Editing an antibody Fv against a DUF5348 domain-containing protein

The target is a DUF5348 domain-containing protein from Bacillota.

Target sequence: MHHVHQLVYCPSSKRWHAYEGENYCCPILAGDVICIRVQDRYFPARVERDTRWYLLIGDDKFVLHPKQKYDTILLF

Starting Fv, numbered sequentially along each chain: VH: EVQLQQSGAELVKPGSSVKISCKTSGDTFTFSDMNWVKQSHGKSLEWIGNIDLGSGDTRYNQKFKGKATLTVDKSSSTAYIQLNSLTSEDSAVYYCARWTYYADDDIHGLKIYWGQGTTLTVSS VL: DIVMTQSPASLSASVGDTVTITCRASEFIYKRFTWYQQKQGGSPQLLVYAASNLADAVPSRFSGSGSGTQFSLKINRLQPEDFGTYYCQHFFNSVQAFGGGTKLEIK

Structure prediction before any mutation:
Amino acid sequence: MHHVHQLVYCPSSKRWHAYEGENYCCPILAGDVICIRVQDRYFPARVERDTRWYLLIGDDKFVLHPKQKYDTILLF
Amino acid sequence: EVQLQQSGAELVKPGSSVKISCKTSGDTFTFSDMNWVKQSHGKSLEWIGNIDLGSGDTRYNQKFKGKATLTVDKSSSTAYIQLNSLTSEDSAVYYCARWTYYADDDIHGLKIYWGQGTTLTVSS
Amino acid sequence: DIVMTQSPASLSASVGDTVTITCRASEFIYKRFTWYQQKQGGSPQLLVYAASNLADAVPSRFSGSGSGTQFSLKINRLQPEDFGTYYCQHFFNSVQAFGGGTKLEIK
């Protein structure tokens, strides 16, 4: 059973948080590995932060935009 | 199936250095980290650090910074740990453990594969 | 640093028994948590990841549970091949640490 979570940026904590529907689950931490949905497929990604939050998918760097919501599956 | 083969046992003198290898077989480097773990005789496991097999990025337990250096040679599919300035406290079994993250259709998860261990004995 | 407190340190049980091993994290880690089995003379092997997901080929008599700070591994109908040492581990905030281990001895 794999539950889809939604990542939502919290401006006050300056961190991404995972929700299942309206239910809060946990904060996302730098170094976490998650599966991120791109179009109709999920890809493993490492969450990282320097001045901005981004995902590493292989060698590619994808900045997470604070106003966007992302579908994910937690690998933890 | 992924298999990890470590180099053989080492008997070395204090003050020297040693390099232990961990060769992976049977696949490409999909999204994977190689972790290194120390187990002193009759004691618990201690995480040393890991290396992203794709990017070469490393992370270390603070206790092992300066003691251990992790590298990977993609062309031979081999990860390495180098241990410097050896003392008797470094005598232990050293394991490599490959963490492989996957997503395929609706199947996703984490697989962890362990090497057989390499015994290091530091003796004067 | 997050400390993993694993108990009991050792446990003796008979074939057919049900046993439970516990691990407590000193801080909230959600489900960033694994269980390993190490048989004598062998390498550790993954049993459970993300607190409750059984690894491939692990018998269903093993089950993991917990979230946050409290975690348990339950073994039903203990078999002779289940003896060995069990370790918990967290992987929180780009760091990892193991519990002290639980040695399971079969009577």

All structures and binding outcomes here are computed, and none is measured.

The first mutant combines heavy Y101L and light R32I. Heavy Tyr101 rests on target Val33 and Leu75. Light Arg32 forms a salt bridge with the target's Asp32, hydrogen-bonds to its Pro27 backbone and lies against its Leu29 and Phe76. The mutant's predicted grip is far looser than the starting design's. No reliable pose emerges, so contacts cannot explain the loss.

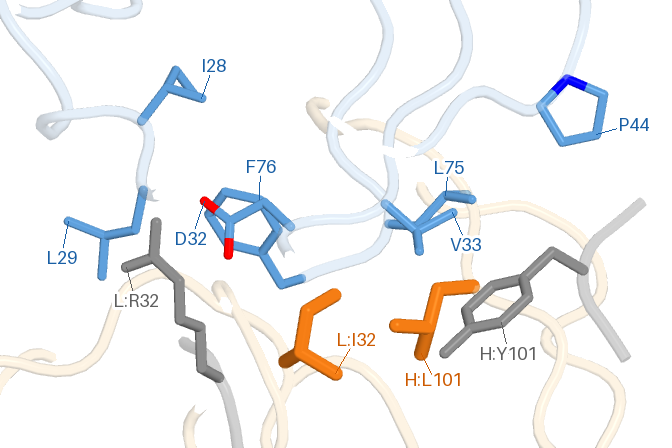
Light R32I and heavy Y101L laid onto the earlier pose near target Asp32, Val33 and Leu75, with old side chains gray, new ones orange and target residues blue. The close-ups each come from a single predicted structure, whose polar contacts are dashed; only those that persist from model to model count as bonds in the text.

Heavy F31V and heavy H108F come next. Heavy Phe31 touches target Val33, Pro44, Ala45 and Arg46, and heavy His108 touches target His2, Cys35 and Ile73. Engineered into the starting design, the pair tightens predicted binding and is carried forward. The valine gives up target Arg46, while the phenylalanine adds target Tyr42. A nonpolar ring may suit this largely hydrophobic patch, though neither edit is tested alone.

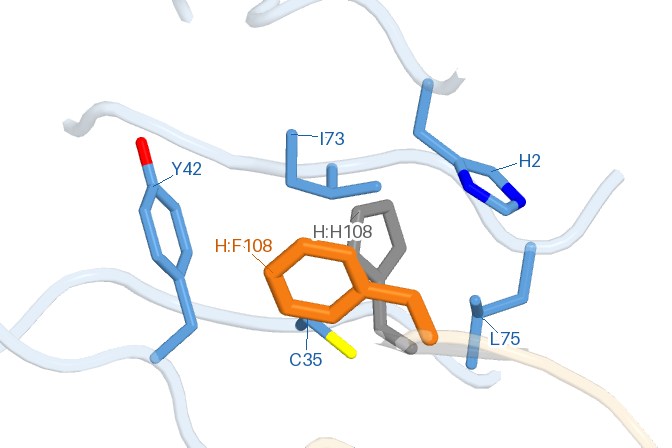
Heavy H108F among target His2, Cys35, Tyr42 and Ile73.

Light R32W replaces the arginine paired with target Asp32, and light F92Y alters a ring resting on target Leu29. With these edits, the binder is predicted to hold far more loosely than the best design so far. The complex cannot be placed with confidence, so loss of the salt bridge is only a possible cause.

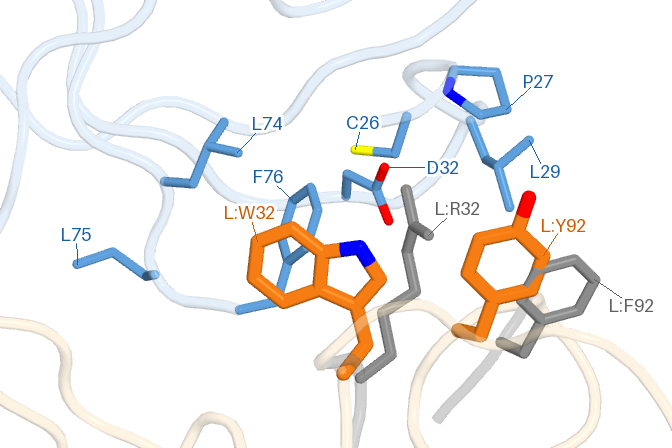
Light R32W and F92Y laid onto the earlier pose near target Pro27, Leu29, Asp32 and Phe76.

Heavy A103R and light A50S change alanines that touch target Tyr42 and Phe76, respectively. As a result, predicted affinity is lost. The serine keeps its contact. The arginine hydrogen-bonds to the target's Tyr42 backbone and meets its Phe43 and Pro44, but also approaches its Arg41. Repulsion or bulk may outweigh the added contacts, which include a hydrogen bond from the heavy Phe108 backbone to target His2.

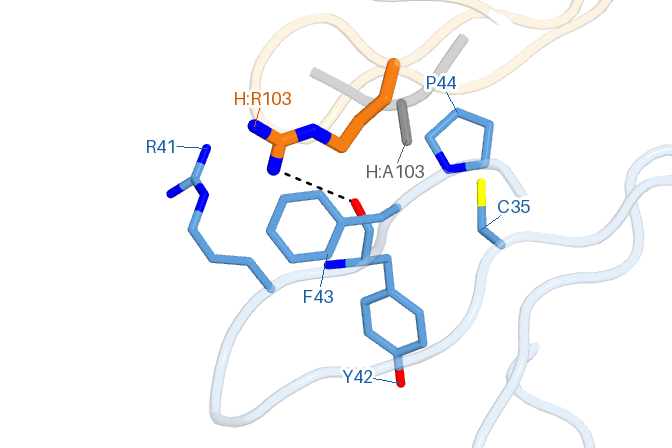
Heavy A103R beside target Arg41, Tyr42, Phe43 and Pro44.

Heavy F108H restores histidine at the target's Cys35 patch, while light Y30I replaces a tyrosine lying on target Cys25, Cys26 and Phe76. In this binder, the edits greatly reduce predicted binding. The histidine lacks the contact with target His2, and the isoleucine keeps only target Cys26. Light Arg32 and Ser94 also lose their hydrogen bonds to the target backbone, suggesting that the light chain sits less well.

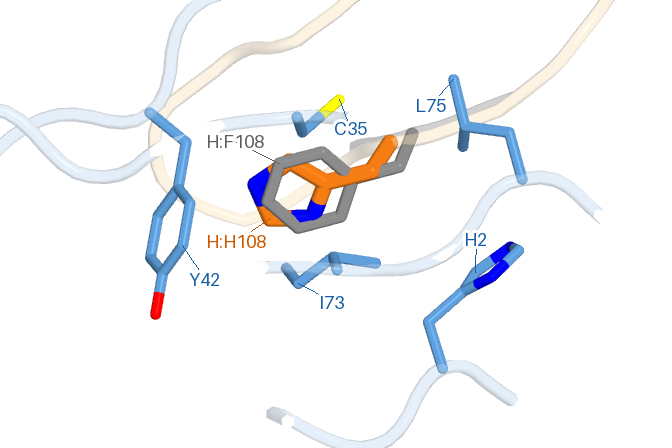
Heavy F108H with target His2, Cys35, Tyr42 and Ile73.

Light R32L and light F92V put aliphatic side chains in place of the arginine at target Asp32 and the ring at target Leu29. Computed affinity, with the best design so far as reference, decreases sharply. The leucine retains only target Phe76, and the valine hardly reaches target Leu29. Light Phe91 and Ser94 lose contacts too. Hydrophobic contact alone seems a poor substitute for the arginine's polar bonds, although the missing ring may also matter.

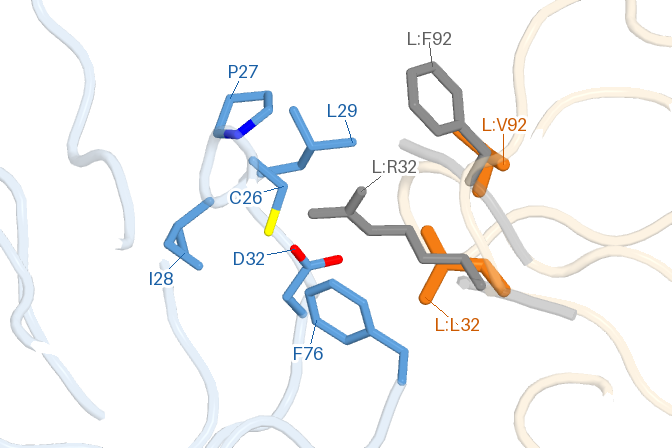
Light R32L and F92V near target Pro27, Leu29, Asp32 and Phe76.

The next mutant carries heavy R59Y and heavy F108I. Heavy Arg59 forms a salt bridge with target Glu48, and heavy Phe108 covers target His2, Cys35, Tyr42 and Ile73. The modelled grip is about as tight as before, and the edits are not kept. The tyrosine only grazes target Glu48, while the isoleucine covers the same patch and adds a backbone hydrogen bond to target His2. Both edits may be tolerated, or their effects may cancel.

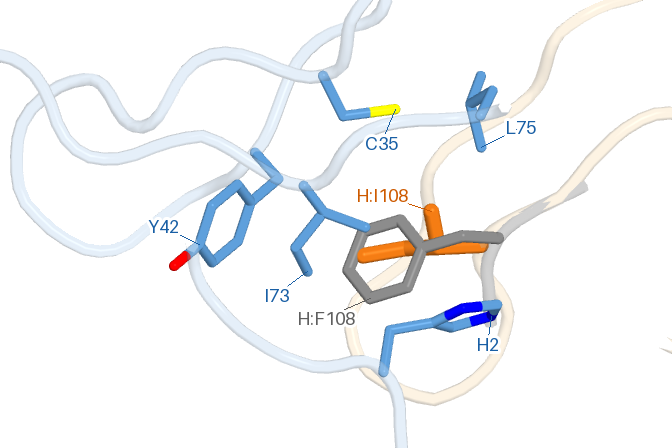
Heavy F108I against target His2, Cys35, Tyr42 and Ile73.

Heavy R59H changes the same partner of target Glu48, and light A50W enlarges the alanine against target Phe76. Built into the best design so far, they loosen predicted binding greatly. The histidine makes no lasting contact. The tryptophan touches target Leu75 and Phe76, while light Tyr30 trades target Cys25 and Phe76 for Pro27. Crowding at the target's C-terminal end may compound the loss of the salt bridge.

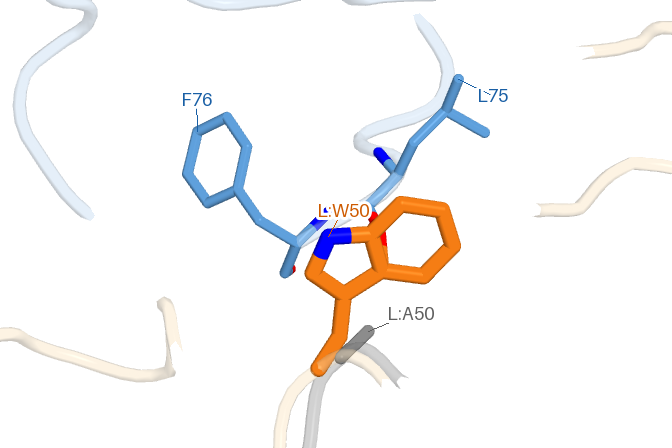
Light A50W beside target Leu75 and Phe76.

Light K31H and light Y49D alter marginal contacts: the lysine brushes target Phe76, and the framework tyrosine brushes target His2 and Leu75. This mutant is expected to bind much like the best design so far, and is set aside. The histidine remains marginal and the aspartate has no stable partner. Light Tyr30 shifts as in the previous mutant, so that shift alone probably costs little.

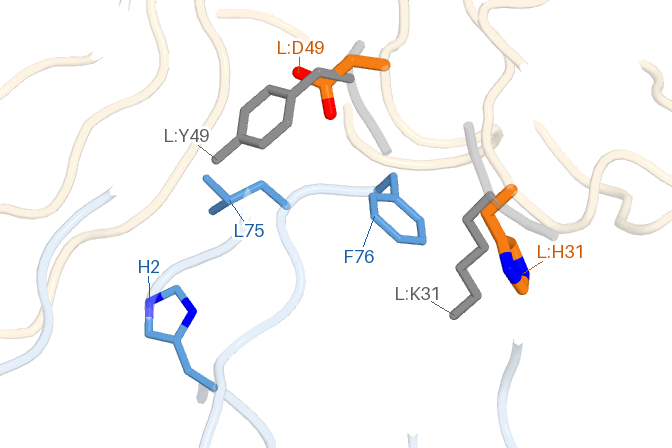
Light Y49D and K31H near target His2, Leu75 and Phe76.

Heavy A103Y replaces the alanine on target Tyr42, and light N53T replaces an asparagine that just reaches target His2. The result is a loss of predicted affinity. The tyrosine contacts target Tyr42 and Pro44, while the threonine has no persistent contact. Since a neutral side chain also fares poorly at heavy 103, size may matter there, though the contacts show no clear penalty.

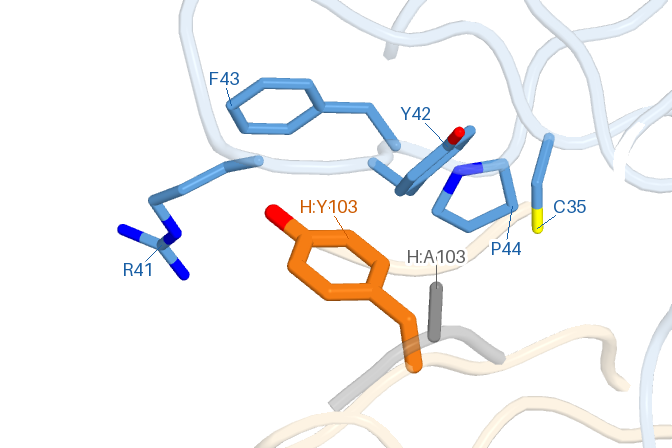
Heavy A103Y beside target Cys35, Tyr42 and Pro44.

Light F28S removes a ring that skims target Cys25 and Cys26, and light F92Y adds a hydroxyl to the ring on target Leu29. In this binder, the pair boosts predicted binding, and both edits are kept. The serine makes no stable contact and the tyrosine still rests on target Leu29, leaving the gain unexplained. The result does point to light R32W as the likelier problem in the earlier mutant containing F92Y.

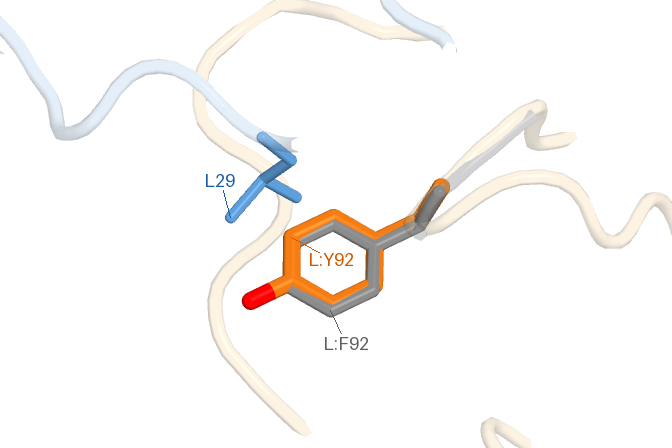
Light F92Y next to target Leu29.

Heavy D33N neutralizes an aspartate paired with target Arg46, and heavy Y101R replaces the ring on target Val33 and Leu75. Relative to the best design so far, predicted affinity decreases steeply. The asparagine loses hold of the target, while the arginine keeps the ring's contacts and hydrogen-bonds to the target's Leu75 backbone. Light Tyr30 and Ala50 leave target Phe76. The lost salt bridge is a plausible cause, but it is not isolated.

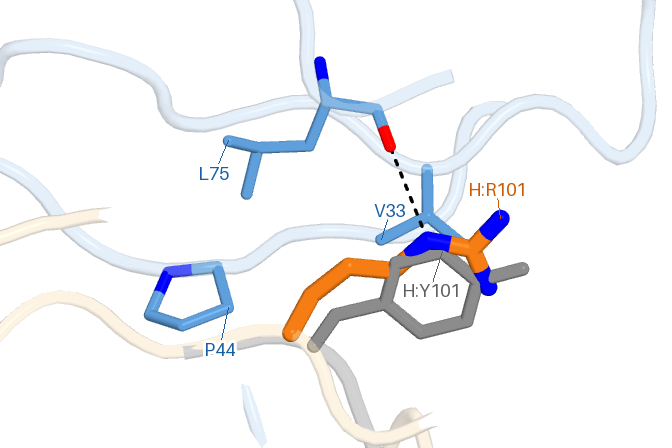
Heavy Y101R with target Val33, Pro44 and Leu75.

Heavy A103K changes the alanine now touching target Tyr42 and Pro44, and light K31L changes the lysine at the edge of target Phe76. The mutant's predicted grip is looser than before. The leucine stays peripheral, while the new lysine loses the alanine's packing and lies near target Arg41. This again suggests a site suited to a small residue, with positive charge a further liability.

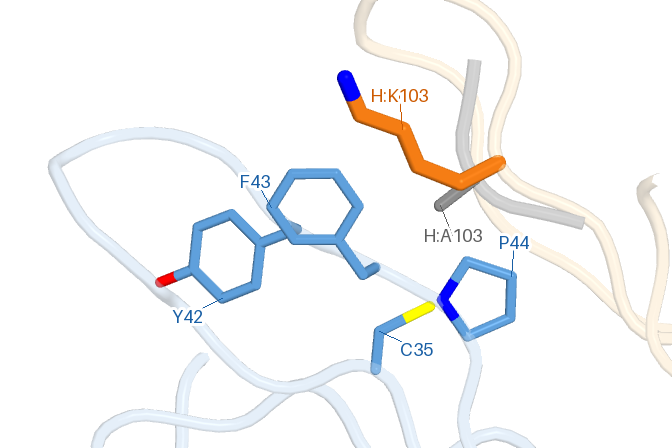
Heavy A103K near target Cys35, Tyr42, Phe43 and Pro44.

Heavy S32D and heavy G109S follow. The serine has no regular target partner, and the glycine only grazes target Leu75. Introduced into the best design so far, the edits tighten modelled binding and are carried forward. The aspartate just reaches target Arg46, and the new serine still only grazes target Leu75. Nearby, the heavy Val31 backbone gains a hydrogen bond to target Arg46, heavy Tyr101 meets target Pro44, and heavy Ala103 meets target Cys35. The benefit may come from better-seated loops and added negative charge near the target's arginine.

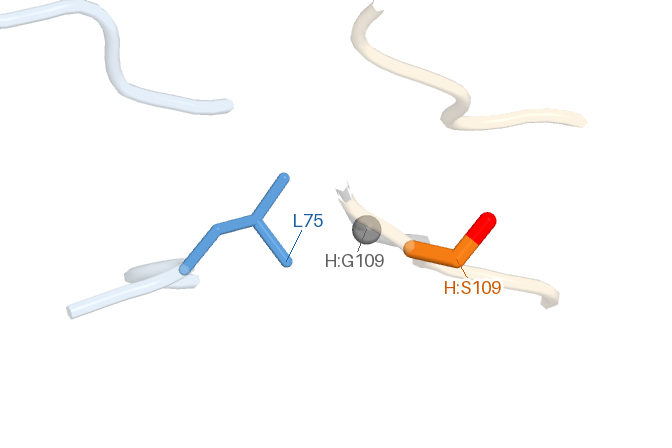
Heavy G109S beside target Leu75.

Light R32K keeps the positive charge facing target Asp32, while light Y92P removes the ring on target Leu29. This mutant is predicted to bind far more loosely than the best design so far. The lysine retains the salt bridge and target Phe76 but loses target Pro27 and Leu29. The proline also leaves target Leu29, and hydrogen bonds from heavy Val31 and light Ser94 disappear. Charge alone may be insufficient at light 32, or proline may distort its own loop.

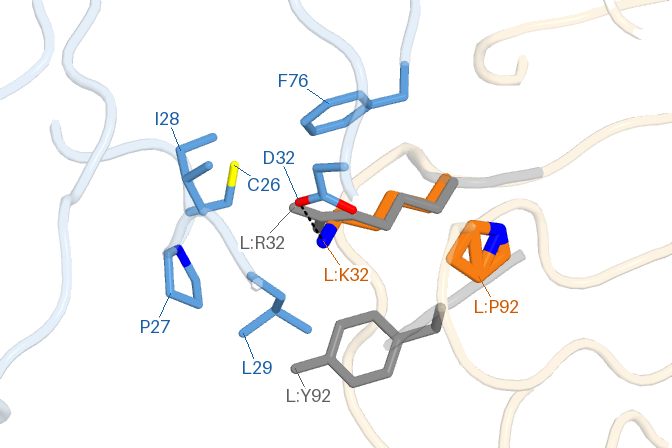
Light R32K and Y92P near target Pro27, Leu29, Asp32 and Phe76.

Heavy F108Y adds a hydroxyl to the ring on target His2, Cys35, Tyr42 and Ile73, and heavy L110G removes a side chain resting on target Leu75. As a result, much predicted affinity is lost. There is no dependable pose to explain why, though a buried hydroxyl or a more flexible loop could each contribute.

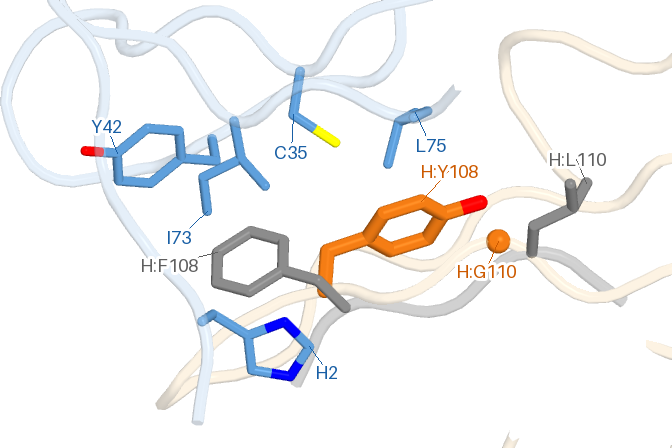
Heavy F108Y and L110G with target His2, Cys35, Tyr42, Ile73 and Leu75.

Heavy D52E lengthens an aspartate that forms a salt bridge with target Arg46. Light Y49W replaces a tyrosine that now hydrogen-bonds to target His2 and touches target Leu75. The edits do not appreciably alter predicted binding and are not kept. The glutamate preserves the bridge and lies along target Arg46, but approaches the like-charged target Glu48. The tryptophan keeps target Leu75 without the hydrogen bond. Small gains and losses may balance.

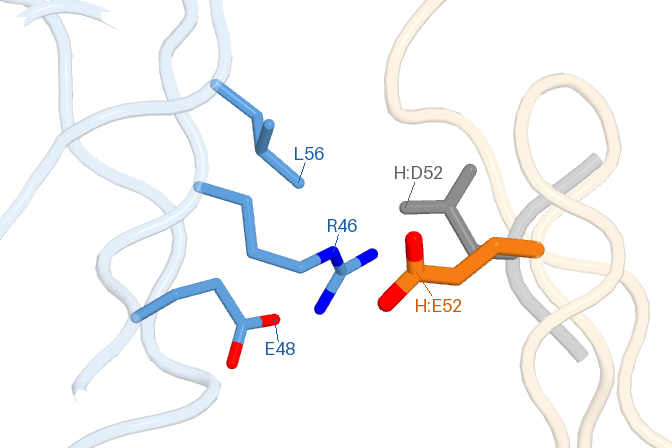
Heavy D52E near target Arg46, Glu48 and Leu56.

Heavy R59H is now paired with light Y30I. The arginine bridges to target Glu48 while sitting near target Arg46, and the tyrosine lies on target Cys26 and Pro27. Computed affinity, compared with the best design so far, decreases. The histidine has no lasting contact and the isoleucine keeps only target Cys26. A new contact between heavy Thr30 and target Gly58 apparently does not compensate.

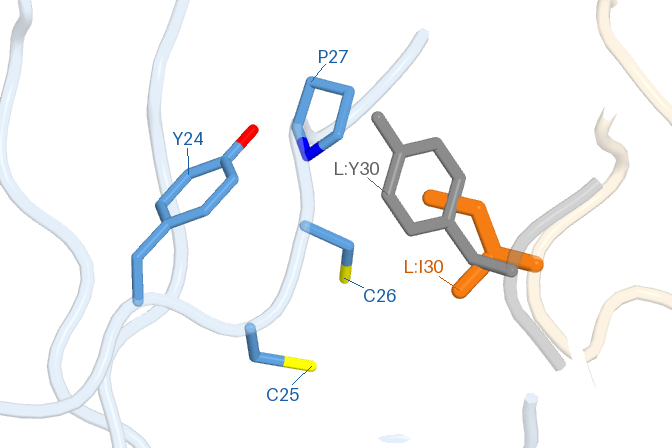
Light Y30I beside target Tyr24, Cys25, Cys26 and Pro27.

The best design overall carries heavy F31V, S32D, H108F and G109S with light F28S and F92Y. It is predicted to bind far better than the starting design, with a confidently modelled interface.

Final sequence: VH: EVQLQQSGAELVKPGSSVKISCKTSGDTFTVDDMNWVKQSHGKSLEWIGNIDLGSGDTRYNQKFKGKATLTVDKSSSTAYIQLNSLTSEDSAVYYCARWTYYADDDIFSLKIYWGQGTTLTVSS VL: DIVMTQSPASLSASVGDTVTITCRASESIYKRFTWYQQKQGGSPQLLVYAASNLADAVPSRFSGSGSGTQFSLKINRLQPEDFGTYYCQHFYNSVQAFGGGTKLEIK

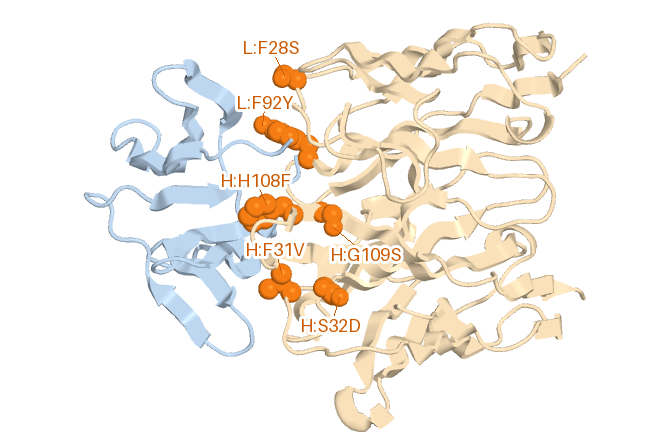
The final complex, with the target pale blue, the binder pale orange and side chains that differ from the start as orange spheres.

Because every mutant pairs two edits, preferences at single positions are inferences. On the heavy chain, the predictions favor acidic residues around target Arg46: Asp33, aspartate or glutamate at 52, and possibly Asp32. They favor nonpolar contact across target Val33, Cys35, Tyr42, Pro44, Ile73 and Leu75, supplied by heavy Val31, Tyr101, a small Ala103, phenylalanine or perhaps isoleucine at 108, and Leu110. Heavy Arg59 pairs with target Glu48, although a mutant with tyrosine there holds level.

On the light chain, the predictions favor Arg32, which combines a salt bridge to target Asp32 with a hydrogen bond to the target backbone and close packing. They also favor aromatic rings at light 30 and 92, against target Cys26 and Leu29, and alanine at light 50, against target Phe76. They disfavor replacing light Arg32, even with lysine, putting bulk at light 50, putting bulk or positive charge at heavy 103, neutralizing heavy Asp33, placing histidine at heavy 59, and giving up heavy Tyr101 or Leu110.